# Mutations in an antibody Fv directed at ribosomal protein bL17

The binder covers a surface of helices and β-strands on bL17, a large ribosomal subunit protein from the Cyanobacteriota/Melainabacteria group. Its heavy chain starts on a largely hydrophobic, helical patch, and its light chain on an arginine-rich stretch of strand and loop. All structures are predicted, and every binding outcome is computed from them rather than measured.

Target: MRHRKGNAKLSKPTDQRLAMLRSIVRSLFIYGHVNVTVTRAKEARRMAEKLITCAKTNDLFSRRKVESVLHDQAVVTNIFKSFPERFEGRAGGYTRIIKIGRRRGDAALLARLELV

Starting Fv: VH: DVQLQESGPSLVKPSQTLSLTCSVTGDSVTNSQWSWIRKFPGNRLEYMGFVSPLGFTGYNPSLKSRISITRDTSKNQYYLDLNSVTTEDTATYYCANDNDGYWGQGTLVTVSA VL: DIVLTQSPATLSVTPGNSVSLSCRASQSVDVALHWYQQKSHESPRLLIKYTSQRVSGIPSRFSGSGSGTDFTLSINSVETEDFGMYFCQQDQDQILTFGGGTKLEIK

The two are predicted to dock like this:
């Protein structure tokens, strides 16, 4: 085979970015907050709020969709138990981003991403 | 205002289970990360573990299988169970809100024969 | 675990003088370093969050600085109510850790 596409060692940049965002969103859902750069917080917020909307729909299709993103059945089970009640009557704005300072070395702007 | 209040025994015998309750008012136990922290004689603080908004727990490895943190959302309380205590577990135990840094008043628990 | 080392262990000061308390982390905690005060028979009180953000109601004589592994709590013109224990605490990791404390006492 002259080209071995799908070699596990050669992930695309998009796959690496999604794995990082998935990890951030998992931490947000597990701990209720996560400290990251502002750029990462904004990206993770978009993913997290879509998943929260799916959890509020609370049907089998939505569950499968969230499972396909998070790859973590324990987290998925818990958000489908808790988020419909937690975010009842709210149609967005499920998270907040609080700026917490700059990292000294690269001056990256840091933020706390948290559930409301 | 958020308030936390520890309750439970002040004296526990070695090898027994230490069980404490934290009663929370002014916020829901599902809105934040809630923790147990203890202060030993000599002023050393040890973070024992937490329960997250989603009900996940994490424990200090030094306490391993001896610790259990649970909650009751209908009572707005969360609990500490520490098994197989020894005199080294004598400390003031605090419950705390990790998000905002609010602590209860603390309760001294003495482990003695 | 991230170890926080506070120095000095005890600091004797005359009211009106200024002091600095040190906290060093065994690995970077970025800015996720907080400072607590605990007076005798009281629960800890959060003074500074995220290195330098003073909590509402905390006097302006308290300030924090640092980043990464080295952090400082400064108290300008110490007042008699400031005596007690001071702890640093990190929340970069899932299991939070505390420094060993600095006792601020009257000289």
């Amino acid at each position: 085979m002259r080209h071995r596409k799908g070699n596990a060692k050669l992930s695309k940049p998009t796959d690496q970015r999604l794995a990082m965002l998935r990890s951030i969103v998992r931490s947000l859902f597990i701990y209720g907050h996560v400290n990251v750069t502002v750029t990462r917080a904004k990206e993770a917020r978009r993913m997290a709020e879509k998943l929260i909307t799916c959890a509020k729909t609370n049907d089998l299709f939505s569950r499968r969709k969230v499972e396909s993103v998070l790859h973590d059945q324990a987290v998925v089970t818990n958000i489908f138990k808790s988020f419909p009640e937690r975010f009842e009557g709210r149609a967005g704005g499920y998270t907040r981003i609080i700026k917490i300072g700059r990292r000294r070395g690269d001056a990256a702007l840091l933020a706390r991403l948290e559930l409301v | 205002d958020v308030q936390l209040q520890e309750s439970g025994p002040s004296l526990v015998k070695p090898s027994q289970t230490l069980s404490l309750t934290c009663s929370v008012t002014g916020d829901s136990v599902t809105n934040s990360q809630w923790s147990w922290i203890r202060k030993f004689p000599g002023n050393r603080l040890e973070y024992m573990g937490f329960v997250s908004p989603l009900g996940f727990t994490g424990y200090n490895p030094s306490l391993k299988s001896r610790i259990s943190i649970t909650r009751d959302t209908s009572k707005n309380q969360y609990y500490l169970d520490l098994n197989s205590v020894t005199t080294e577990d004598t400390a003031t135990y605090y419950c705390a809100n990790d998000n905002d840094g609010y602590w209860g008043q603390g309760t001294l628990v003495t482990v003695s024969a | 675990d991230i170890v926080l080392t506070q120095s000095p262990a005890t600091l004797s000061v005359t009211p009106g003088n200024s002091v600095s308390l040190s906290c060093r982390a065994s690995q970077s905690v970025d800015v996720a370093l907080h400072w607590y005060q605990q007076k005798s028979h009281e629960s800890p009180r959060l003074l500074i969050k995220y290195t330098s953000q003073r909590v509402s109601g905390i006097p302006s004589r308290f300030s924090g600085s640092g980043s990464g592994t080295d952090f400082t709590l400064s108290i300008n013109s110490v007042e008699t109510e400031d005596f007690g224990m001071y702890f640093c605490q990190q929340d970069q990791d899932q299991i939070l850790t505390f420094g060993g404390g600095t006792k601020l006492e009257i000289k």

Numbering runs sequentially along each chain, without an antibody scheme. Each step modifies the best design so far and is compared with it.

## Step 1: heavy N31D, L54M and F56H

Heavy N31 grazes target R86, heavy L54 rests on target F29, N78, I79 and F83, and heavy F56 covers target I30, A74, V75 and N78. The combination is predicted to impair binding severely. No reliable complex emerges. A polar histidine may suit the hydrophobic patch poorly, but the three effects cannot be separated.

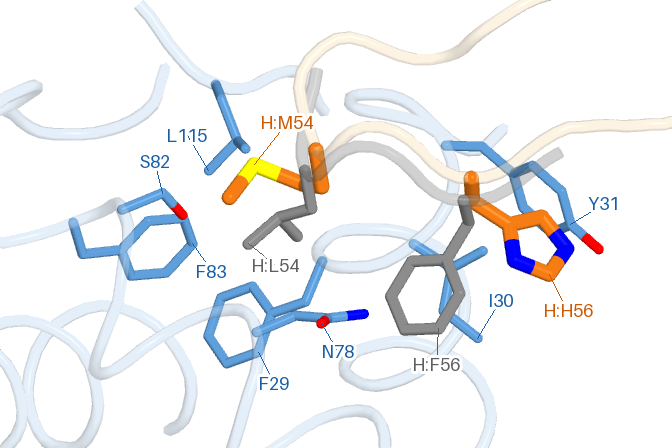
Heavy L54M and F56H near target F29, I30, N78 and F83, with old side chains gray, new ones orange and target residues blue. Only one of the repeated predictions is pictured each time, with dashes for its possible hydrogen bonds; the text counts only contacts that most of the models share.

## Step 2: heavy N31D

Here only heavy N31, at the fringe of target R86, changes. Adding N31D is expected to make binding weaker. The aspartate forms a salt bridge with R86, and light Y50 gains packing against target R112, so the contacts do not explain the decline. The ion pair may not repay the cost of shedding water.

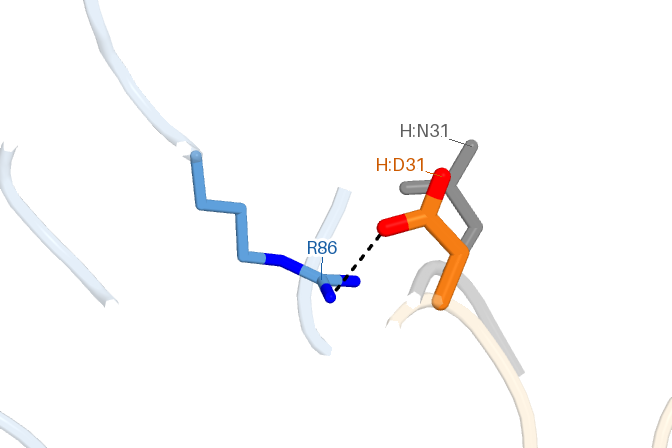
Heavy N31D beside target R86.

## Step 3: light Y50Q

Light Y50, in CDR-L2, lies against target I100 and hydrogen-bonds to target R112. The computed outcome of Y50Q is a greatly destabilized complex, with no dependable binding geometry. Glutamine can hydrogen-bond but lacks the broad ring, which suggests that polarity alone is insufficient.

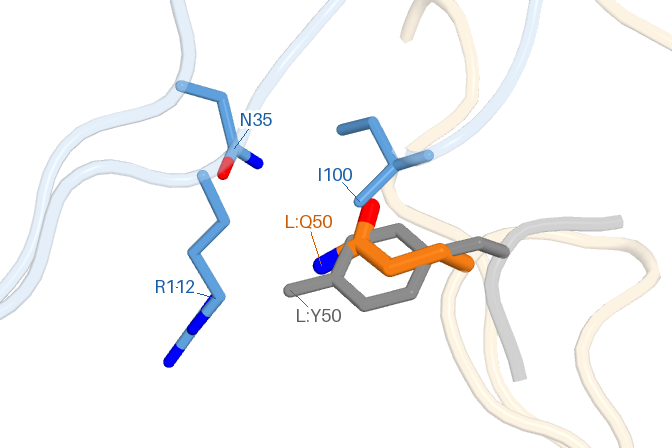
Light Y50Q among target N35, I100 and R112.

## Step 4: light Y50L

Leucine now replaces the same tyrosine at target I100 and R112. All told, this variant is predicted to bind much more weakly, and its placement is uncertain. Since neither a polar nor an aliphatic substitute serves, the aromatic ring probably matters.

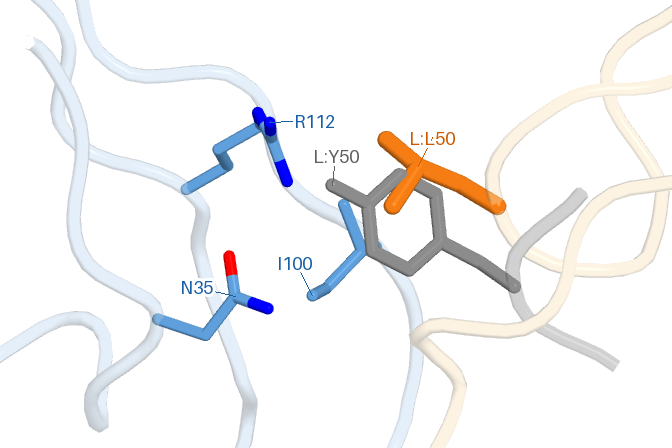
Light Y50L among target N35, I100 and R112.

## Step 5: heavy Q33M and L54K, light Y50V

Heavy Q33 only brushes target Y31 and H33, heavy L54 sits by target F29 and F83, and light Y50 meets target I100 and R112. Our model suggests that these mutations greatly hinder recognition, and it finds no convincing pose. Losing the tyrosine could suffice, though a lysine among hydrophobic residues is also suspect.

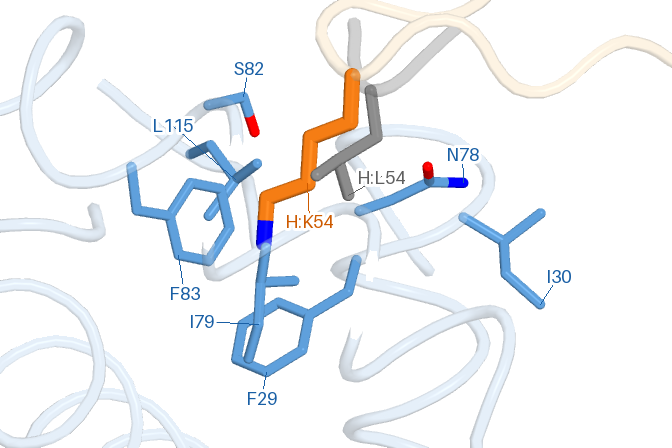
Heavy L54K, overlaid on the earlier design's pose, near target F29, I79 and F83.

## Step 6: heavy S52M

Heavy S52, in CDR-H2, hydrogen-bonds to the backbone of target I30 and nestles against target Y31. Carrying S52M, the binder is expected to attach far less firmly. No trustworthy pose results, plausibly because methionine is too bulky so close to the target backbone.

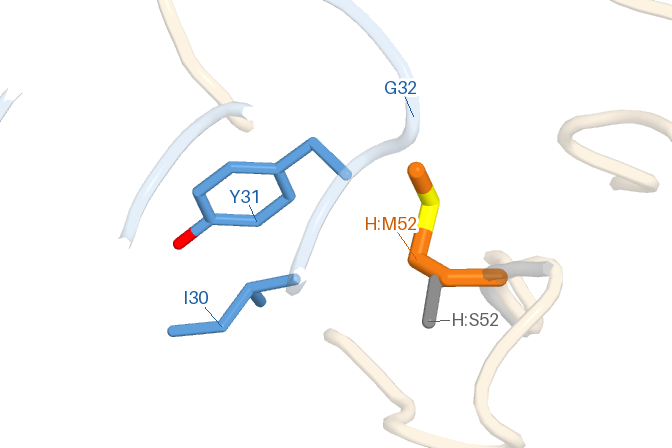
Heavy S52M beside target I30, Y31 and G32.

## Step 7: heavy S52R and F56I, light D30A

Heavy S52 contacts target I30 and Y31, heavy F56 spans target I30, A74, V75 and N78, and light D30 leans on target R103 and L110. This set is predicted to impair binding greatly, leaving the docking unresolved. Crowding by arginine would agree with step 6, although no mutation is isolated.

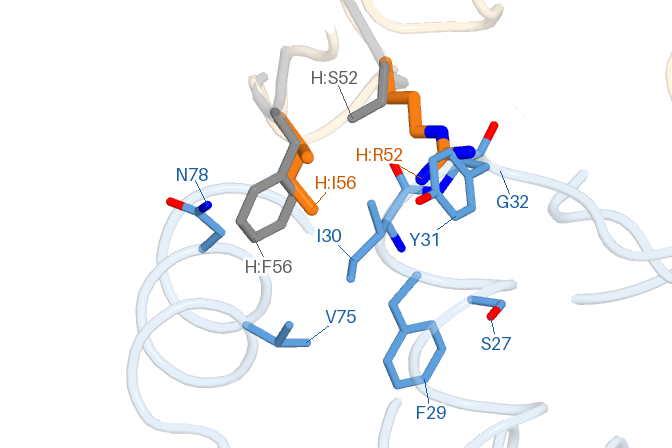
Heavy S52R and F56I, overlaid on the earlier design's pose, near target I30, Y31, V75 and N78.

## Step 8: light D30E

Light D30, in CDR-L1, touches target R103 and L110. Adding D30E should leave predicted binding about the same. Glutamate forms a salt bridge with R103 but gives up L110, and the two changes may cancel. The aspartate stays.

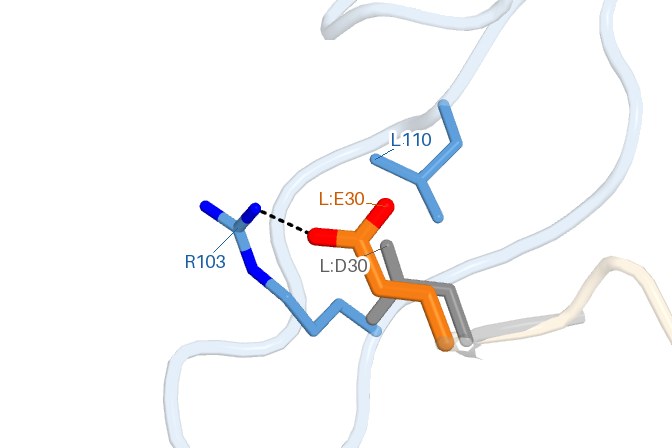
Light D30E beside target R103 and L110.

## Step 9: heavy N31Q and F56E, light D30Y

Heavy N31 skims target R86, heavy F56 covers the patch around target I30 and V75, and light D30 adjoins target R103 and L110. The modelled outcome is a strongly destabilized complex without a credible pose. Placing a carboxylate on the hydrophobic patch is a plausible cause, but the other mutations may contribute.

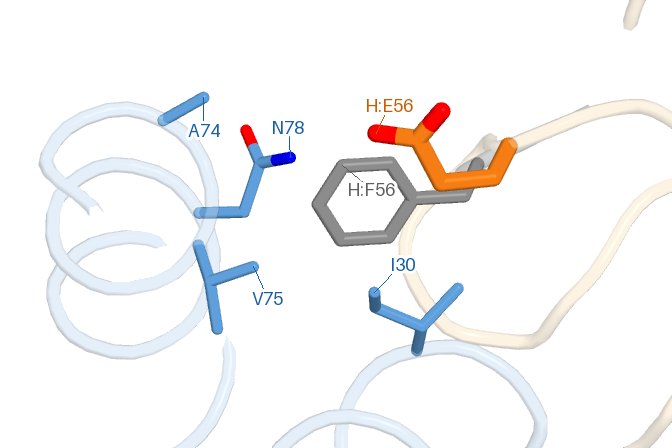
Heavy F56E near target I30, A74, V75 and N78.

## Step 10: heavy Q33R

Heavy Q33, in CDR-H1, makes only marginal contact with target Y31 and H33. All told, the Q33R variant is predicted to bind much more strongly, and it becomes the best design so far. The arginine's own contacts remain marginal and do not explain the gain. Light D91 acquires a backbone hydrogen bond with target N35, while light Q94 loses its bond to target Y31, so the effect may be an indirect resettling of the interface.

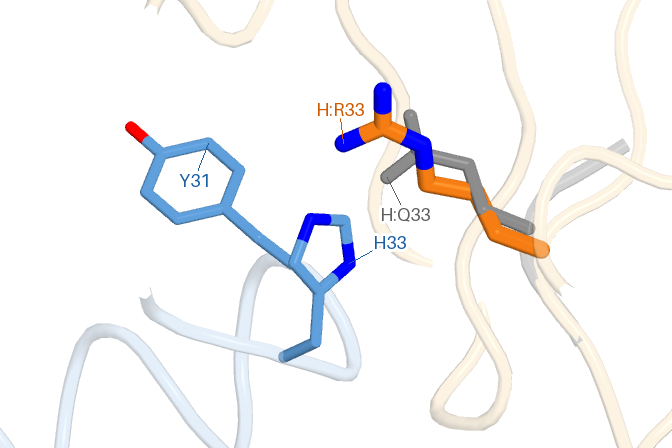
Heavy Q33R beside target Y31 and H33.

## Step 11: heavy R33P and F56L, light Q53G

Heavy R33 lies at the edge of target Y31 and H33, heavy F56 covers target I30, A74, V75 and N78, and light Q53 now hydrogen-bonds to the backbone of target K99. Our model suggests that the trio sharply hinders recognition, with no well-defined complex. Losing the arginine, the ring or the hydrogen bond could each be responsible.

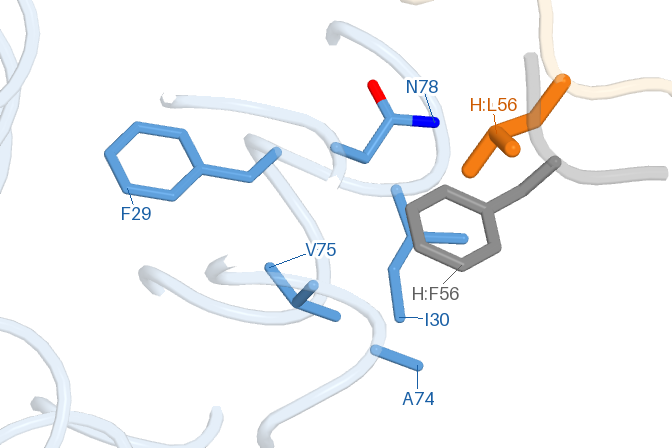
Heavy F56L near target I30, A74, V75 and N78.

## Step 12: heavy F50L, light V31K and Y50Q

Heavy F50 rests on target Y31, light V31 on target I100, and light Y50 on both I100 and target R112. Carrying these mutations, the binder is expected to attach much less firmly. Heavy L50 has no lasting target contact, light K31 shifts to target L110, and light Q50 keeps only I100. New contacts elsewhere, including a salt bridge from light D30 to target R103, apparently cannot offset the lost packing.

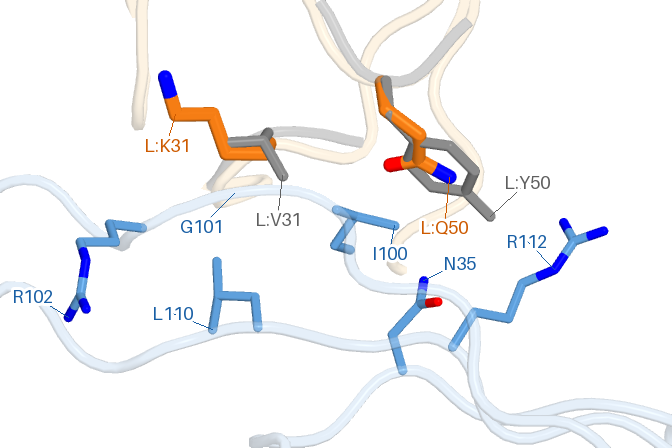
Light V31K and Y50Q near target I100, L110 and R112.

## Step 13: heavy P53Q

Heavy P53 sits against target G32. P53Q is predicted to improve binding and joins Q33R in the best design so far. Glutamine touches the same glycine, so the contacts offer no explanation. Removing proline's backbone constraint may let CDR-H2 settle more comfortably.

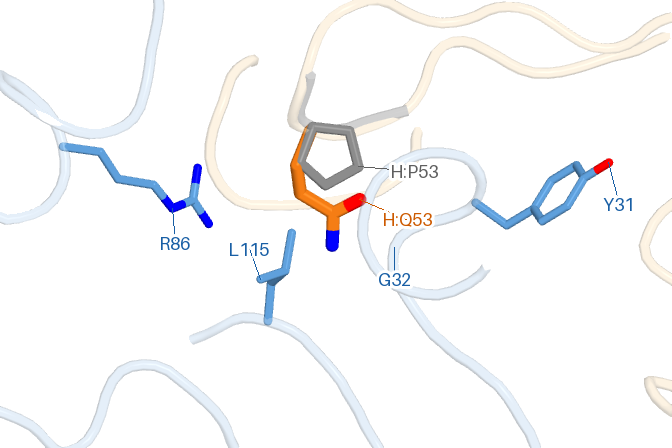
Heavy P53Q near target Y31, G32 and R86.

## Step 14: heavy S52A

Heavy S52 still bonds to the backbone of target I30 and touches target Y31. Adding S52A should make little difference to computed binding, and it is not adopted here. Alanine loses the hydrogen bond but keeps the packing. Together with the methionine result, this suggests that small size matters more than the hydroxyl.

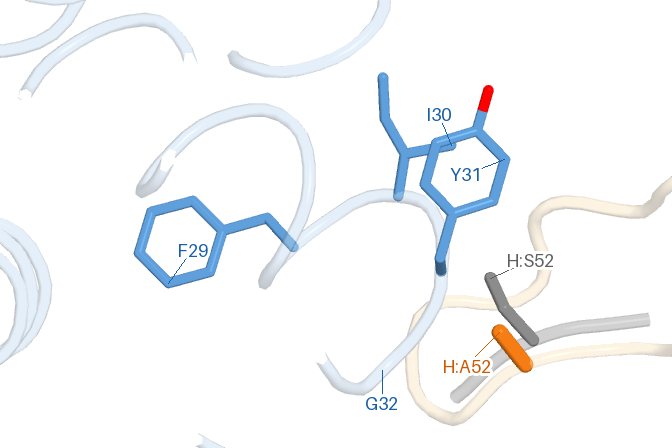
Heavy S52A beside target I30, Y31 and G32.

## Step 15: heavy T30H

Heavy T30 makes a backbone hydrogen bond with target R86. The predicted outcome of T30H is an essentially unchanged complex, so threonine stays. Histidine preserves the bond, as might be expected for a main-chain interaction.

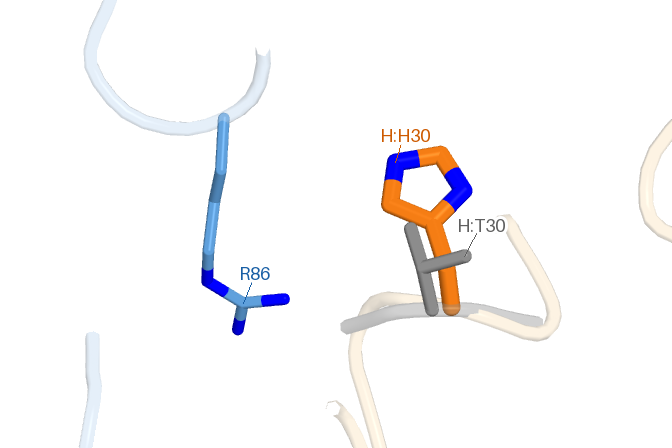
Heavy T30H beside target R86.

## Step 16: heavy S52A and G101D, light L96Y

Heavy S52 contacts target I30 and Y31, whereas heavy G101 and light L96, both in CDR3 loops, have no persistent target contact. All told, this variant is predicted to bind more strongly, and all three mutations are kept.

Light Y96 packs against target H33 and hydrogen-bonds to it, heavy A52 retains target Y31, and heavy D101 stays off the target. Heavy R33 and light Q94 also gain contacts with H33, while light Y50 releases target R112 and light Q53 releases target K99. The cluster around H33 is a plausible source of the gain. S52A was neutral alone, but L96Y and G101D are never tested separately.

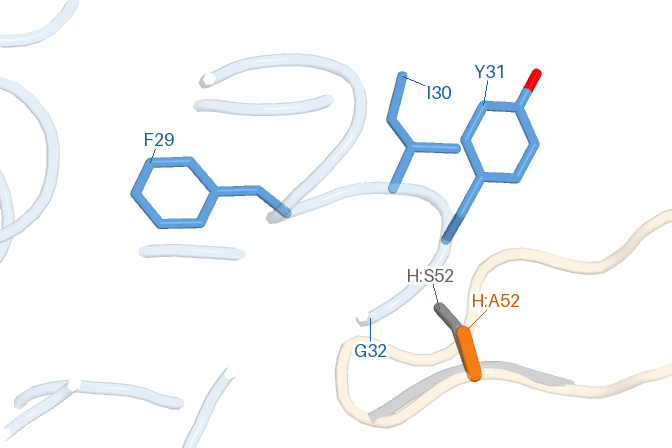
Heavy S52A near target F29, I30, Y31 and G32.

## The best design

The best design overall carries heavy Q33R, S52A, P53Q and G101D with light L96Y. Its interface is modelled with confidence, and its predicted binding is far stronger than that of the starting Fv.

Final Fv: VH: DVQLQESGPSLVKPSQTLSLTCSVTGDSVTNSRWSWIRKFPGNRLEYMGFVAQLGFTGYNPSLKSRISITRDTSKNQYYLDLNSVTTEDTATYYCANDNDDYWGQGTLVTVSA VL: DIVLTQSPATLSVTPGNSVSLSCRASQSVDVALHWYQQKSHESPRLLIKYTSQRVSGIPSRFSGSGSGTDFTLSINSVETEDFGMYFCQQDQDQIYTFGGGTKLEIK

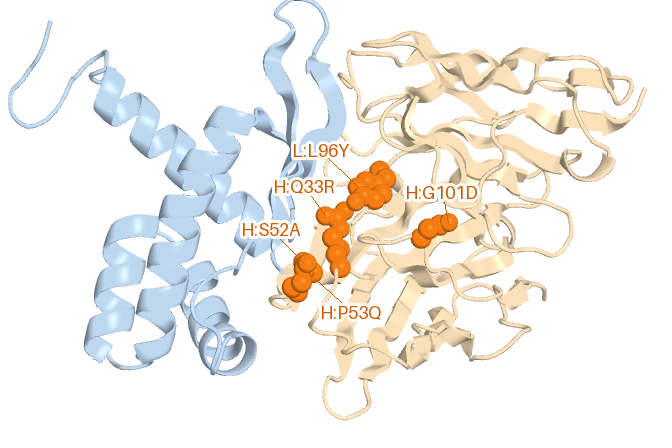
The final complex, with the target pale blue, the binder pale orange and side chains that differ from the start as orange spheres.

## What the predictions favor against bL17

On the helical patch, the predictions favor hydrophobic coverage, with heavy L54 on target F29 and F83 and heavy F56 on target I30, A74, V75 and N78. Every variant replacing either fares far worse, though always with other mutations present.

Around target Y31 and H33, they favor arginine at heavy 33, a small serine or alanine at heavy 52, and glutamine over proline at heavy 53. The best design also places aromatic rings here, at heavy 50 and light 96. On the strands, they favor tyrosine at light 50 against target I100, while light D91 ends up paired with target R112. Light 30 accepts either acidic residue, and heavy 30 accepts threonine or histidine.

The predictions argue against bulk at heavy 52 and against losing the ring at light 50. They also caution against adding acids merely because the target is rich in arginine: the salt bridge to target R103 brings no gain, and the one to target R86 accompanies a loss.